The binder covers a surface of the target, a DUF4440 domain-containing protein, where the ends of two helices lie beside loops rich in proline and glycine. This patch offers exposed backbone for hydrogen bonds, proline rings for nonpolar packing and some acidic side chains.

Target sequence: MSEANKAVIHRWVKAINEGNADINEELFTPETDFHVPRGTASGREGRREWFLNRLTAFPDIHATIEEQIAAGNKVVSRITFRGTHNGPLGTISPTGKSVEWTIITIDQIENGRILERFGLPDRMNLYRQLGVVTDPTYR

Starting binder, an antibody Fv: VH: QVQLQESGPGLVKPSETLSLTCTVSGFSLKGYMDNWIRQPPGKGLEWIGIILKKLLAEYNSAVKSRVTISKDTSKNQFSLKLSSVTAADTAVYYCARSYLDAETNELKYYWGQGTLVTVSS VL: DIQMTQSPSSLSASVGDRVTITCRASQSVSKFVNWYQQKPGKAPKLLIYYASNLASGVPSRFSGSGSGTDFTFTISSLQPEDIATYYCQQVETLRRTFGQGTKLEIK

Predicted complex (target, then binder):
């Protein structure tokens, strides 16, 4: 159970690393709920859009699962992303900078599919590395 | 210096598959994007498609059903296959690689010289 | 696909004239429009990227502006070597789109 649920997240990470956007149809449902600070549209269409936007912004993006904790039908994953900012990121022009940032996800998994995700990306660290914000607590 | 070179047959029979390879030399960086563009004689530029990762490519809607772009990172090559060609596919075909250089903060856009592919019986 | 409507389709001007070419996108593309010059028999050359940035080695008489849906490319003082066809291209989405091109001739 817990190992099968962890494997779902490994498949998602592998698809990011390969650029396989079709994984979103395998792992998410139209009813999947996403809870992130700035909101992505619900369901597999919103997740596919997120996937393509990230790979556009970071064509060489690479994700690494640093640790996972599974309990019941939930998996917590700490994931490090690395990439070079060579495509548009929303309205942010490409900077050419190599960046590294972390996301923590809490995923509710049933029958090999993600039905709910809470995501907490370290956006301050990402945007600071891109030079688009300054962390007021450090400098 | 970065160079891109298209290679492949210059003449293709109708209904067959047009196949081109772009070989890139003098480039060893990551995070680039690879494109194919064509230009029918006397006409404007038409973007064909882009590839970012082995499994991530996007195509012009007009040719999507007939086109495949692939890449071989170990050989620094990317390729175009366009099936079921007609006379309308006669064009100069360009490969291109784009990359934003963080040191100069400049977009680099490297083009091949172009290769004419004629679709004729 | 995002449509890029470029105008005019052709243009004649005298040496020293200010030349303006426009592109309109069918939806917002933020600032992500490039401009290219193509001389007969040659591959296109990038002149302006992300609406307003001058590419390396490009003369300062070339400039660009715009955001959202409306974009302008300008040659401040036309030179004889500027005879070419000029293209805009949106690069906001992976599915790139070229404008139809503007053929520029010298009177």
């Amino acid at each position: 159970m817990s190992e099968a649920n962890k494997a779902v997240i490994h498949r998602w990470v592998k698809a990011i690393n390969e650029g396989n956007a079709d994984i979103n149809e395998e792992l998410f449902t139209p009813e999947t709920d996403f809870h992130v600070p700035r909101g992505t549209a619900s369901g597999r269409e919103g997740r596919r859009e997120w996937f393509l936007n990230r790979l556009t912004a970071f064509p060489d993006i690479h994700a690494t699962i640093e640790e996972q904790i599974a309990a019941g039908n939930k998996v917590v994953s700490r994931i490090t992303f690395r990439g070079t900012h060579n495509g548009p990121l929303g309205t942010i022009s490409p900077t050419g900078k190599s960046v590294e940032w972390t996301i923590i996800t809490i995923d509710q998994i049933e029958n090999g599919r993600i039905l709910e995700r809470f995501g907490l990306p370290d956006r301050m660290n990402l945007y600071r590395q891109l030079g688009v914000v300054t962390d007021p607590t450090y400098r | 210096q970065v160079q891109l070179q298209e290679s492949g047959p210059g003449l293709v029979k109708p209904s067959e598959t047009l196949s081109l390879t772009c070989t890139v030399s003098g480039f060893s960086l990551k995070g680039y994007m690879d494109n194919w563009i064509r230009q029918p004689p006397g006409k404007g530029l038409e973007w064909i498609g882009i590839i970012l990762k082995k499994l991530l490519a996007e195509y012009n809607s007009a040719v999507k059903s007939r086109v495949t772009i692939s890449k071989d990172t170990s050989k620094n090559q990317f390729s175009l296959k366009l099936s079921s060609v007609t006379a309308a596919d006669t064009a100069v075909y360009y490969c291109a690689r784009s990359y934003l250089d963080a040191e100069t903060n400049e977009l680099k856009y490297y083009w091949g010289q172009g290769t004419l592919v004629t679709v004729s019986s | 696909d995002i449509q890029m409507t470029q105008s005019p389709s052709s243009l004649s001007a005298s040496v020293g004239d200010r030349v303006t070419i426009t592109c309109r996108a069918s939806q917002s593309v933020s600032k992500f429009v490039n401009w290219y010059q193509q001389k007969p028999g040659k591959a296109p050359k990038l002149l302006i990227y992300y609406a307003s940035n001058l590419a390396s080695g490009v003369p300062s008489r070339f400039s660009g502006s715009g955001s959202g849906t409306d974009f302008t490319f300008t040659i401040s003082s036309l030179q004889p070597e500027d005879i070419a066809t000029y293209y805009c291209q949106q690069v906001e989405t992976l599915r790139r789109t070229f404008g139809q091109g503007t053929k520029l001739e010298i009177k």

Binder residues carry H: for the heavy chain or L: for the light chain, and target residues have no prefix. Numbering runs sequentially along each chain rather than following an antibody scheme. All structures and outcomes here are computed predictions, unchecked by experiment.

The first trial introduces H:K30R, H:M33F and H:L55R into the starting design, and predicted binding improves. H:Lys30 only rested against Asp60, whereas H:Arg30 forms a salt bridge with it. H:Phe33 keeps the methionine's contact with Pro59 and extends to Asn86 and Gly87. H:Arg55 preserves the leucine's backbone hydrogen bond with Glu18 and adds a salt bridge to it. Charge pairing and broader packing may both help, although the salt bridges come and go in later models. All three substitutions are carried forward.

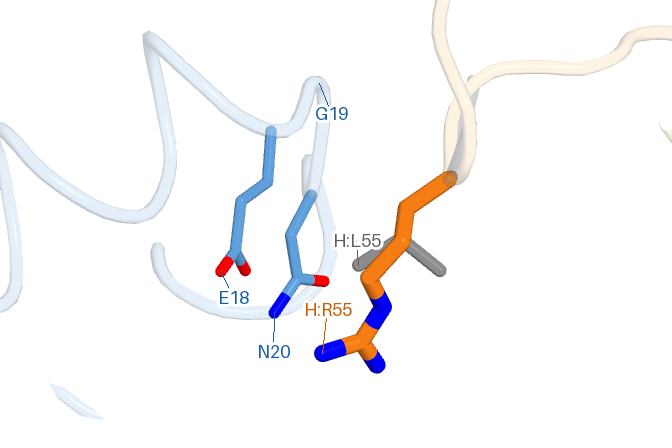
H:L55R beside Glu18, Gly19 and Asn20, with the old side chain gray, the new one orange and target residues blue. In every panel, a dashed line is a polar contact in that particular model; the description keeps to bonds found in a majority of the models.

The H:L100Y variant looks like a better binder in the prediction than the best design so far. Like the leucine, the tyrosine lies against Pro94, Thr95 and Gly96 and hydrogen-bonds through its backbone to Asn86. These unchanged partners do not explain the gain, though a flat ring may fit this proline and glycine surface more closely. The tyrosine is kept.

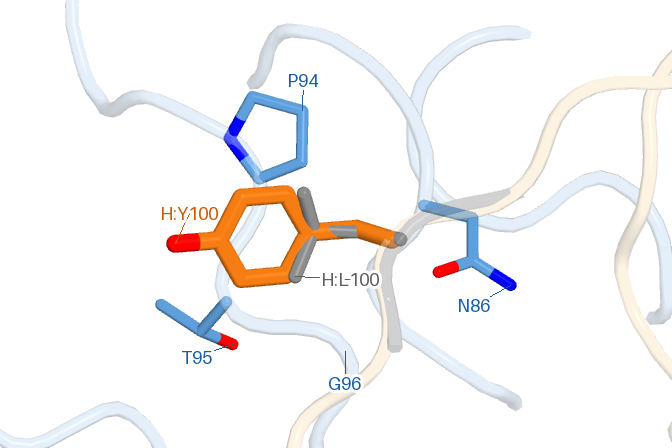
H:L100Y with Asn86, Pro94, Thr95 and Gly96.

The binder with H:R55H and H:L56H is expected to bind about as avidly as the best design so far. H:His55 gives up the arginine's contacts with Glu18 and Asn20, while H:His56 retains the leucine's packing and adds a hydrogen bond to the Gly19 backbone. Losses and gains may cancel, and neither substitution is adopted.

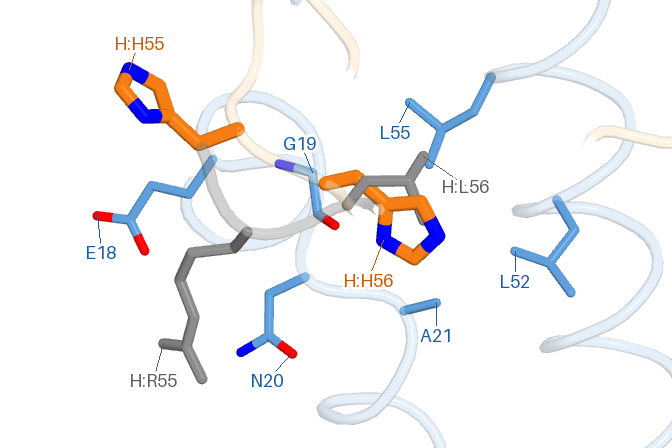
H:R55H and H:L56H near Glu18, Gly19, Asn20 and Leu55.

With H:L56S and L:Y50S, the modelled binder holds the target less firmly. H:Ser56 still meets Gly19 but no longer reaches the target's Leu55, and L:Ser50 loses the tyrosine's contact with Pro94. Serine is probably too small to cover these nonpolar spots, though either change could be responsible. Both are dropped.

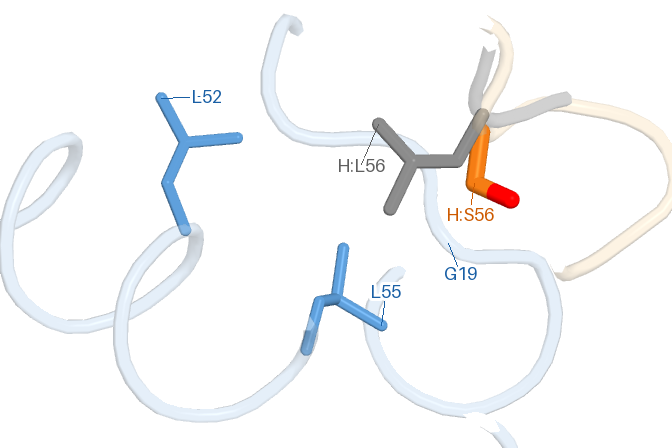
H:L56S with Gly19, Leu52 and Leu55.

When H:R30N, H:A102L and L:F32Y are introduced, predicted binding declines sharply. Previously, H:Arg30 grazed Asp60, H:Ala102 sat against Gly96, and L:Phe32 covered Pro88, Thr91 and Ser93. The variant cannot be placed reliably on the target, so there are no new contacts to explain the decline. It is set aside.

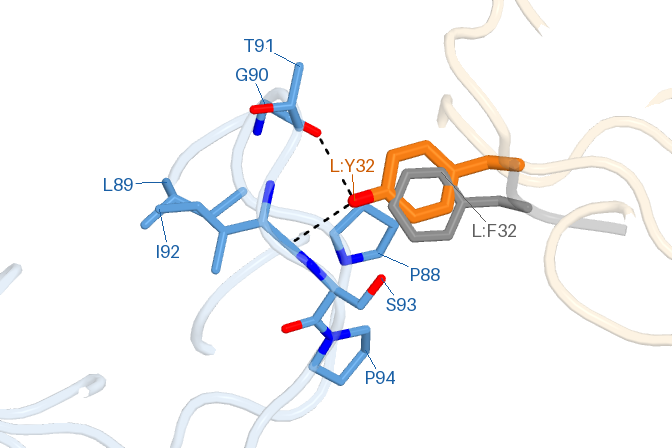
L:F32Y beside the target loop from Pro88 to Pro94.

The L:Y50F variant looks neither better nor worse in the prediction. Either ring rests on Pro94, suggesting that the hydroxyl contributes little. The tyrosine stays.

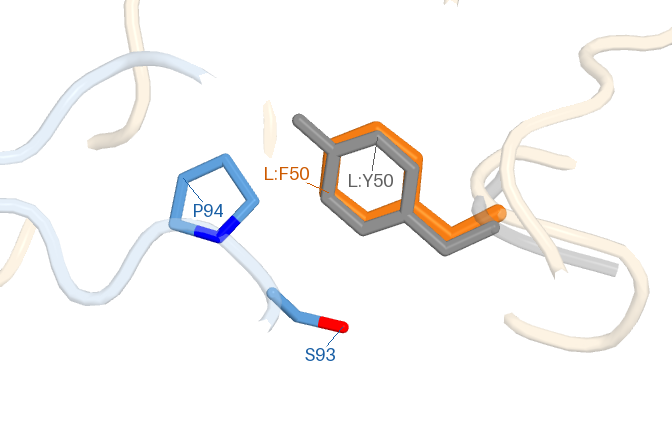
L:Y50F with Ser93 and Pro94.

The binder with H:F33N and H:R55Y is expected to bind far less avidly than the best design so far. Where H:Phe33 spanned Pro59, Asn86 and Gly87, asparagine only brushes Pro59 and Asn86. H:Tyr55 maintains the packing against Glu18 and Asn20, so the missing ring at H:33 is the likelier cause. The pair is discarded.

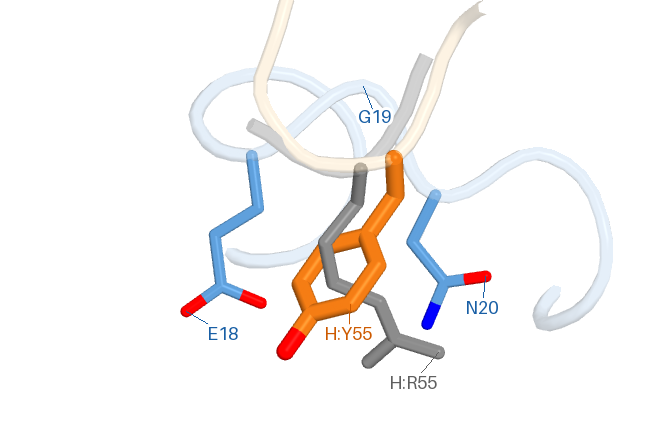
H:R55Y with Glu18, Gly19 and Asn20.

With H:L29F and L:T93G, the binder is predicted to hold the target more firmly. Neither leucine nor phenylalanine at H:29 makes lasting contact, and L:Gly93 merely skims Thr56, which the threonine did not engage. Elsewhere, Asn86 gains a hydrogen bond from the H:Arg30 backbone and packing from H:Tyr100. The benefit may therefore be indirect, arising from how the binder's loops settle. Both substitutions join the best design so far.

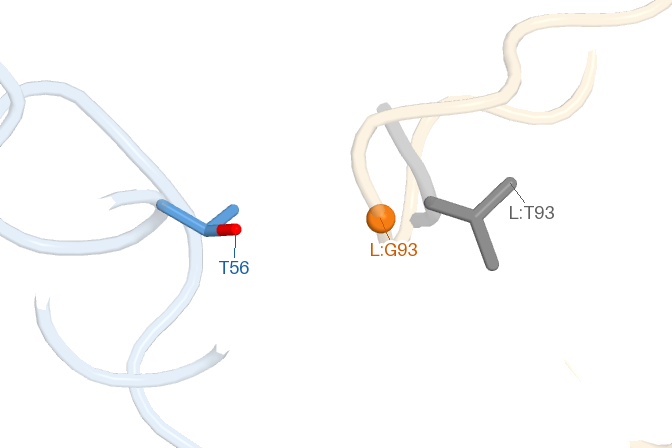
L:T93G near Thr56.

When H:F33R, H:Y99V and H:Y100F are introduced, computed binding declines. H:Arg33 trades the phenylalanine's packing for hydrogen bonds to the backbone of Thr56 and Asn86. H:Val99 meets Asn86 more fully than the tyrosine did, and H:Phe100 still covers Pro94 through Gly96. Polar groups must shed water to form hydrogen bonds, so the new bonds may not repay the lost packing. None of these changes is kept.

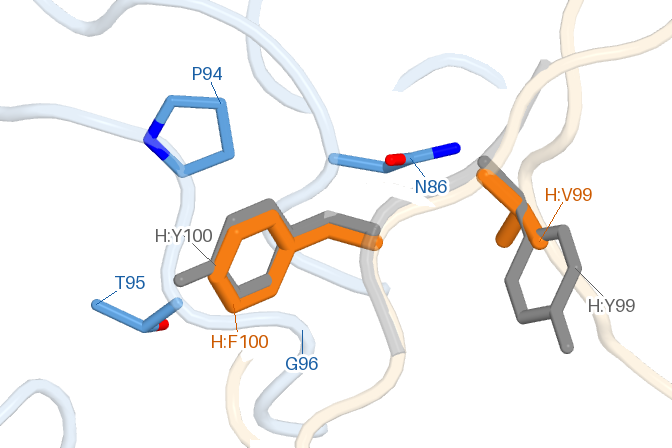
H:Y99V and H:Y100F with Asn86, Pro94, Thr95 and Gly96.

The H:A57T variant looks, as modelled, about equal to the best design so far. Neither side chain engages the target steadily, and a new backbone hydrogen bond between neighbouring H:Leu56 and Gly19 brings no evident advantage. Alanine remains.

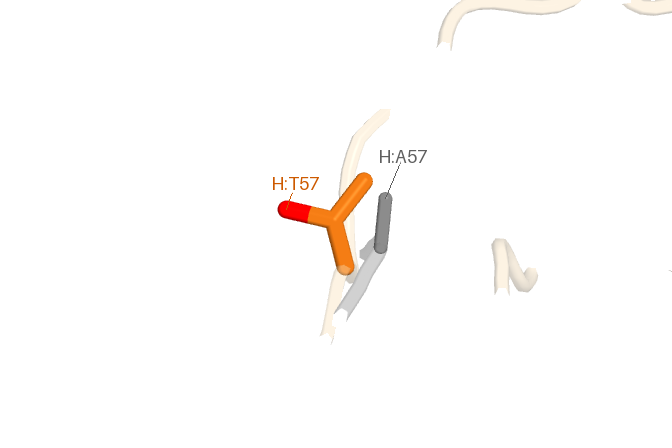
H:A57T, with no target residue near enough to be drawn.

The binder with H:G31R, H:L56F and H:Y100I is predicted to bind much less avidly. H:Arg31 gains a salt bridge with Asp60 and a hydrogen bond to Thr84, but the glycine's backbone bond to Asn86 disappears, as does that of H:Arg30. H:Phe56 shifts from Gly19 toward Leu52, and H:Ile100 retains only Pro94 among the tyrosine's partners. An attractive charge pair apparently cannot offset the disruption around Asn86 and its loop. The set is dropped.

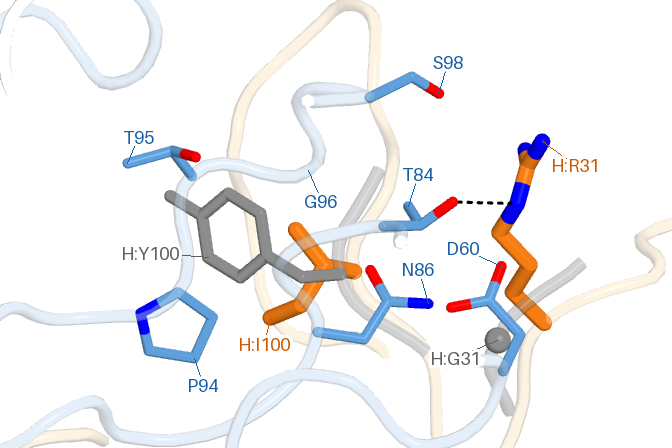
H:G31R and H:Y100I with Asp60, Thr84, Asn86 and Pro94 through Gly96.

With H:R55G, H:Y100I and L:G93T, the modelled binder holds the target far less firmly. H:Gly55 lets go of Glu18 and Asn20, H:Lys53 cedes Asn17 to H:Lys54, and L:Thr93 loses the faint contact with Thr56. H:Ile100 keeps the tyrosine's partners this time. A flexible glycine may unsettle the second heavy-chain loop, but its effect cannot be separated from the others, and none is retained.

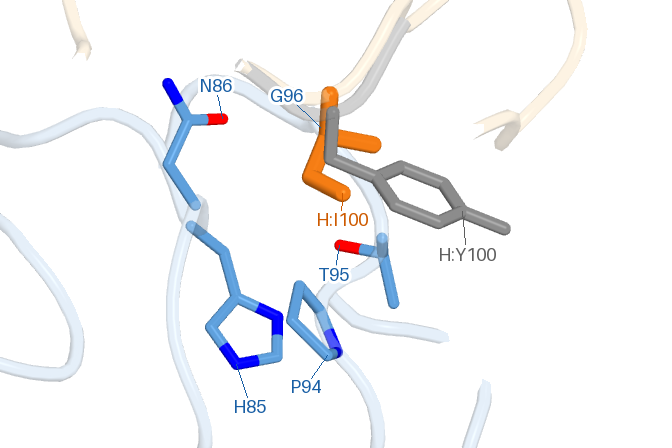
H:Y100I with His85, Asn86 and Pro94 through Gly96.

When H:L56E is introduced alone, predicted binding declines. Glutamate touches Gly19 and the target's Leu55 just as leucine did, but places a charge against a nonpolar surface. Nearby, the hydrogen bonds from H:Lys53 to Asn17 and from H:Arg55 to Glu18 vanish. These costs seem to outweigh a new salt bridge between H:Glu58 and Arg48, and leucine stays.

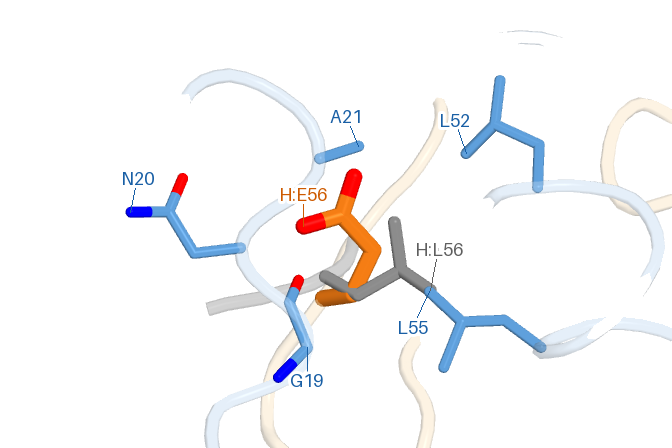
H:L56E with Gly19, Asn20, Leu52 and Leu55.

The variant with H:F33N, H:R55Y and H:A102V looks like a much worse binder in the prediction. H:Tyr55 and H:Val102 preserve their predecessors' contacts, while H:Asn33 keeps just a glancing touch on Asn86. Suspicion again falls on the loss of the ring over Pro59, and the variant is discarded.

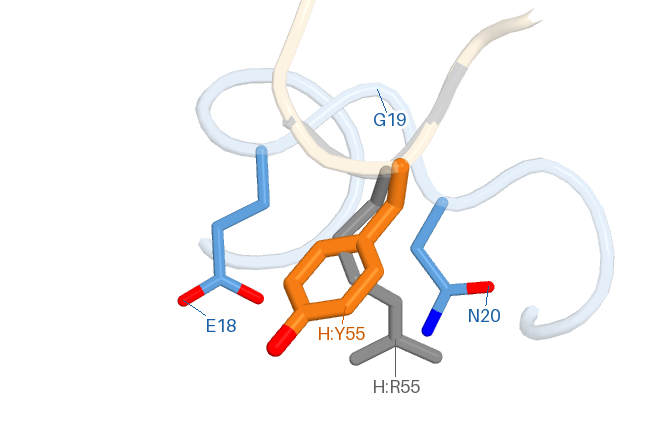
H:R55Y beside Glu18, Gly19 and Asn20.

The binder with H:Y100S and L:F32Q is expected to bind far less avidly. H:Ser100 makes a backbone hydrogen bond to Asn86 but none of the tyrosine's packing. L:Gln32 scarcely reaches Pro88 and leaves Thr91 and Ser93. Removing both rings probably strips too much cover from this target loop, and neither substitution goes forward.

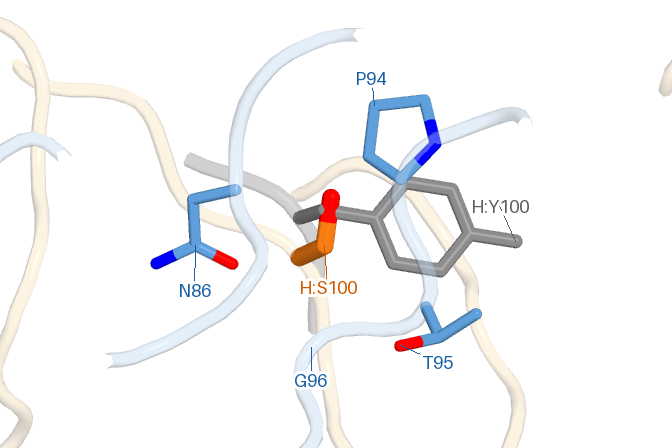
H:Y100S with Asn86, Pro94, Thr95 and Gly96.

With L:S30N, the binder is predicted to hold the target about as firmly as before. Serine grazes Thr91, and asparagine grazes Gly90 as well, contacts that seem too light to matter. Serine is retained.

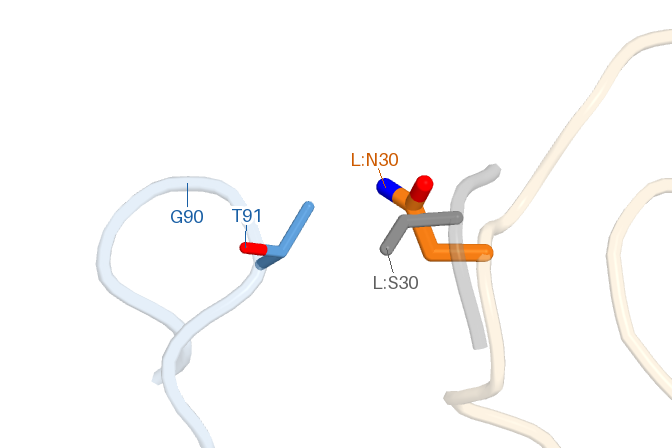
L:S30N near Gly90 and Thr91.

When H:L52I, H:A102R and L:K31N are introduced, computed binding holds steady. H:Ile52 keeps the packing on Leu55 and Pro59, and L:Asn31 keeps the hydrogen bond to Ser93. H:Arg102 reaches past Gly96 to Lys97, where like charges might offset the added contact. The best design so far is unchanged.

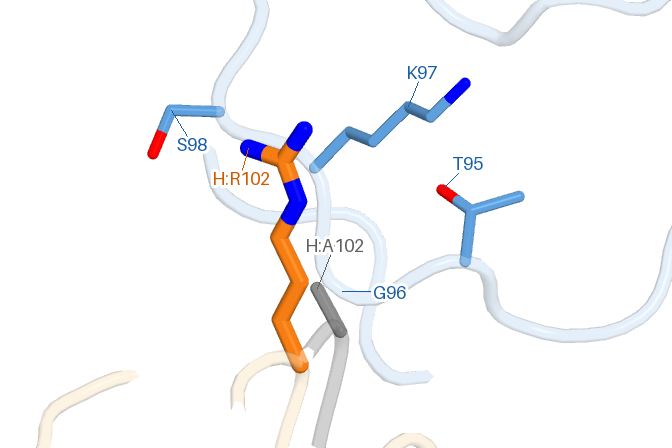
H:A102R with Thr95, Gly96, Lys97 and Ser98.

The best design overall carries H:L29F, H:K30R, H:M33F, H:L55R, H:L100Y and L:T93G. It is predicted to bind far better than the starting design, with a confidently modelled interface.

Final sequence: VH: QVQLQESGPGLVKPSETLSLTCTVSGFSFRGYFDNWIRQPPGKGLEWIGIILKKRLAEYNSAVKSRVTISKDTSKNQFSLKLSSVTAADTAVYYCARSYYDAETNELKYYWGQGTLVTVSS VL: DIQMTQSPSSLSASVGDRVTITCRASQSVSKFVNWYQQKPGKAPKLLIYYASNLASGVPSRFSGSGSGTDFTFTISSLQPEDIATYYCQQVEGLRRTFGQGTKLEIK

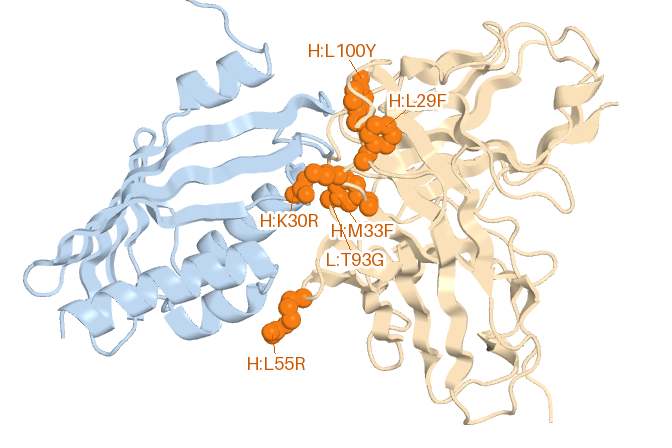
The final complex, with the target pale blue, the binder pale orange and side chains that differ from the start as orange spheres.

Against this target, the predictions favor aromatic rings over the proline-rich loops: phenylalanine at H:33 on Pro59, tyrosine at H:100 along Pro94 to Gly96, phenylalanine at L:32 on Pro88, and either ring at L:50 on Pro94. Of these, only the gain from H:Tyr100 is isolated by a single substitution. The favored designs also preserve hydrogen bonds from the H:Gly31 backbone to Asn86 and from H:Lys53 to the target backbone. They place arginines at H:30 and H:55 near Asp60 and Glu18, and an uncharged, leucine-sized side chain at H:56. H:Phe29 and L:Gly93 are favored as a pair, perhaps for loop shape.

The predictions argue against a negative charge at H:56 and, on the evidence of combined substitutions, against polar replacements for the rings, glycine at H:55 and a bulky residue at H:31. A new salt bridge or hydrogen bond appears worth having only when the existing packing and backbone contacts survive.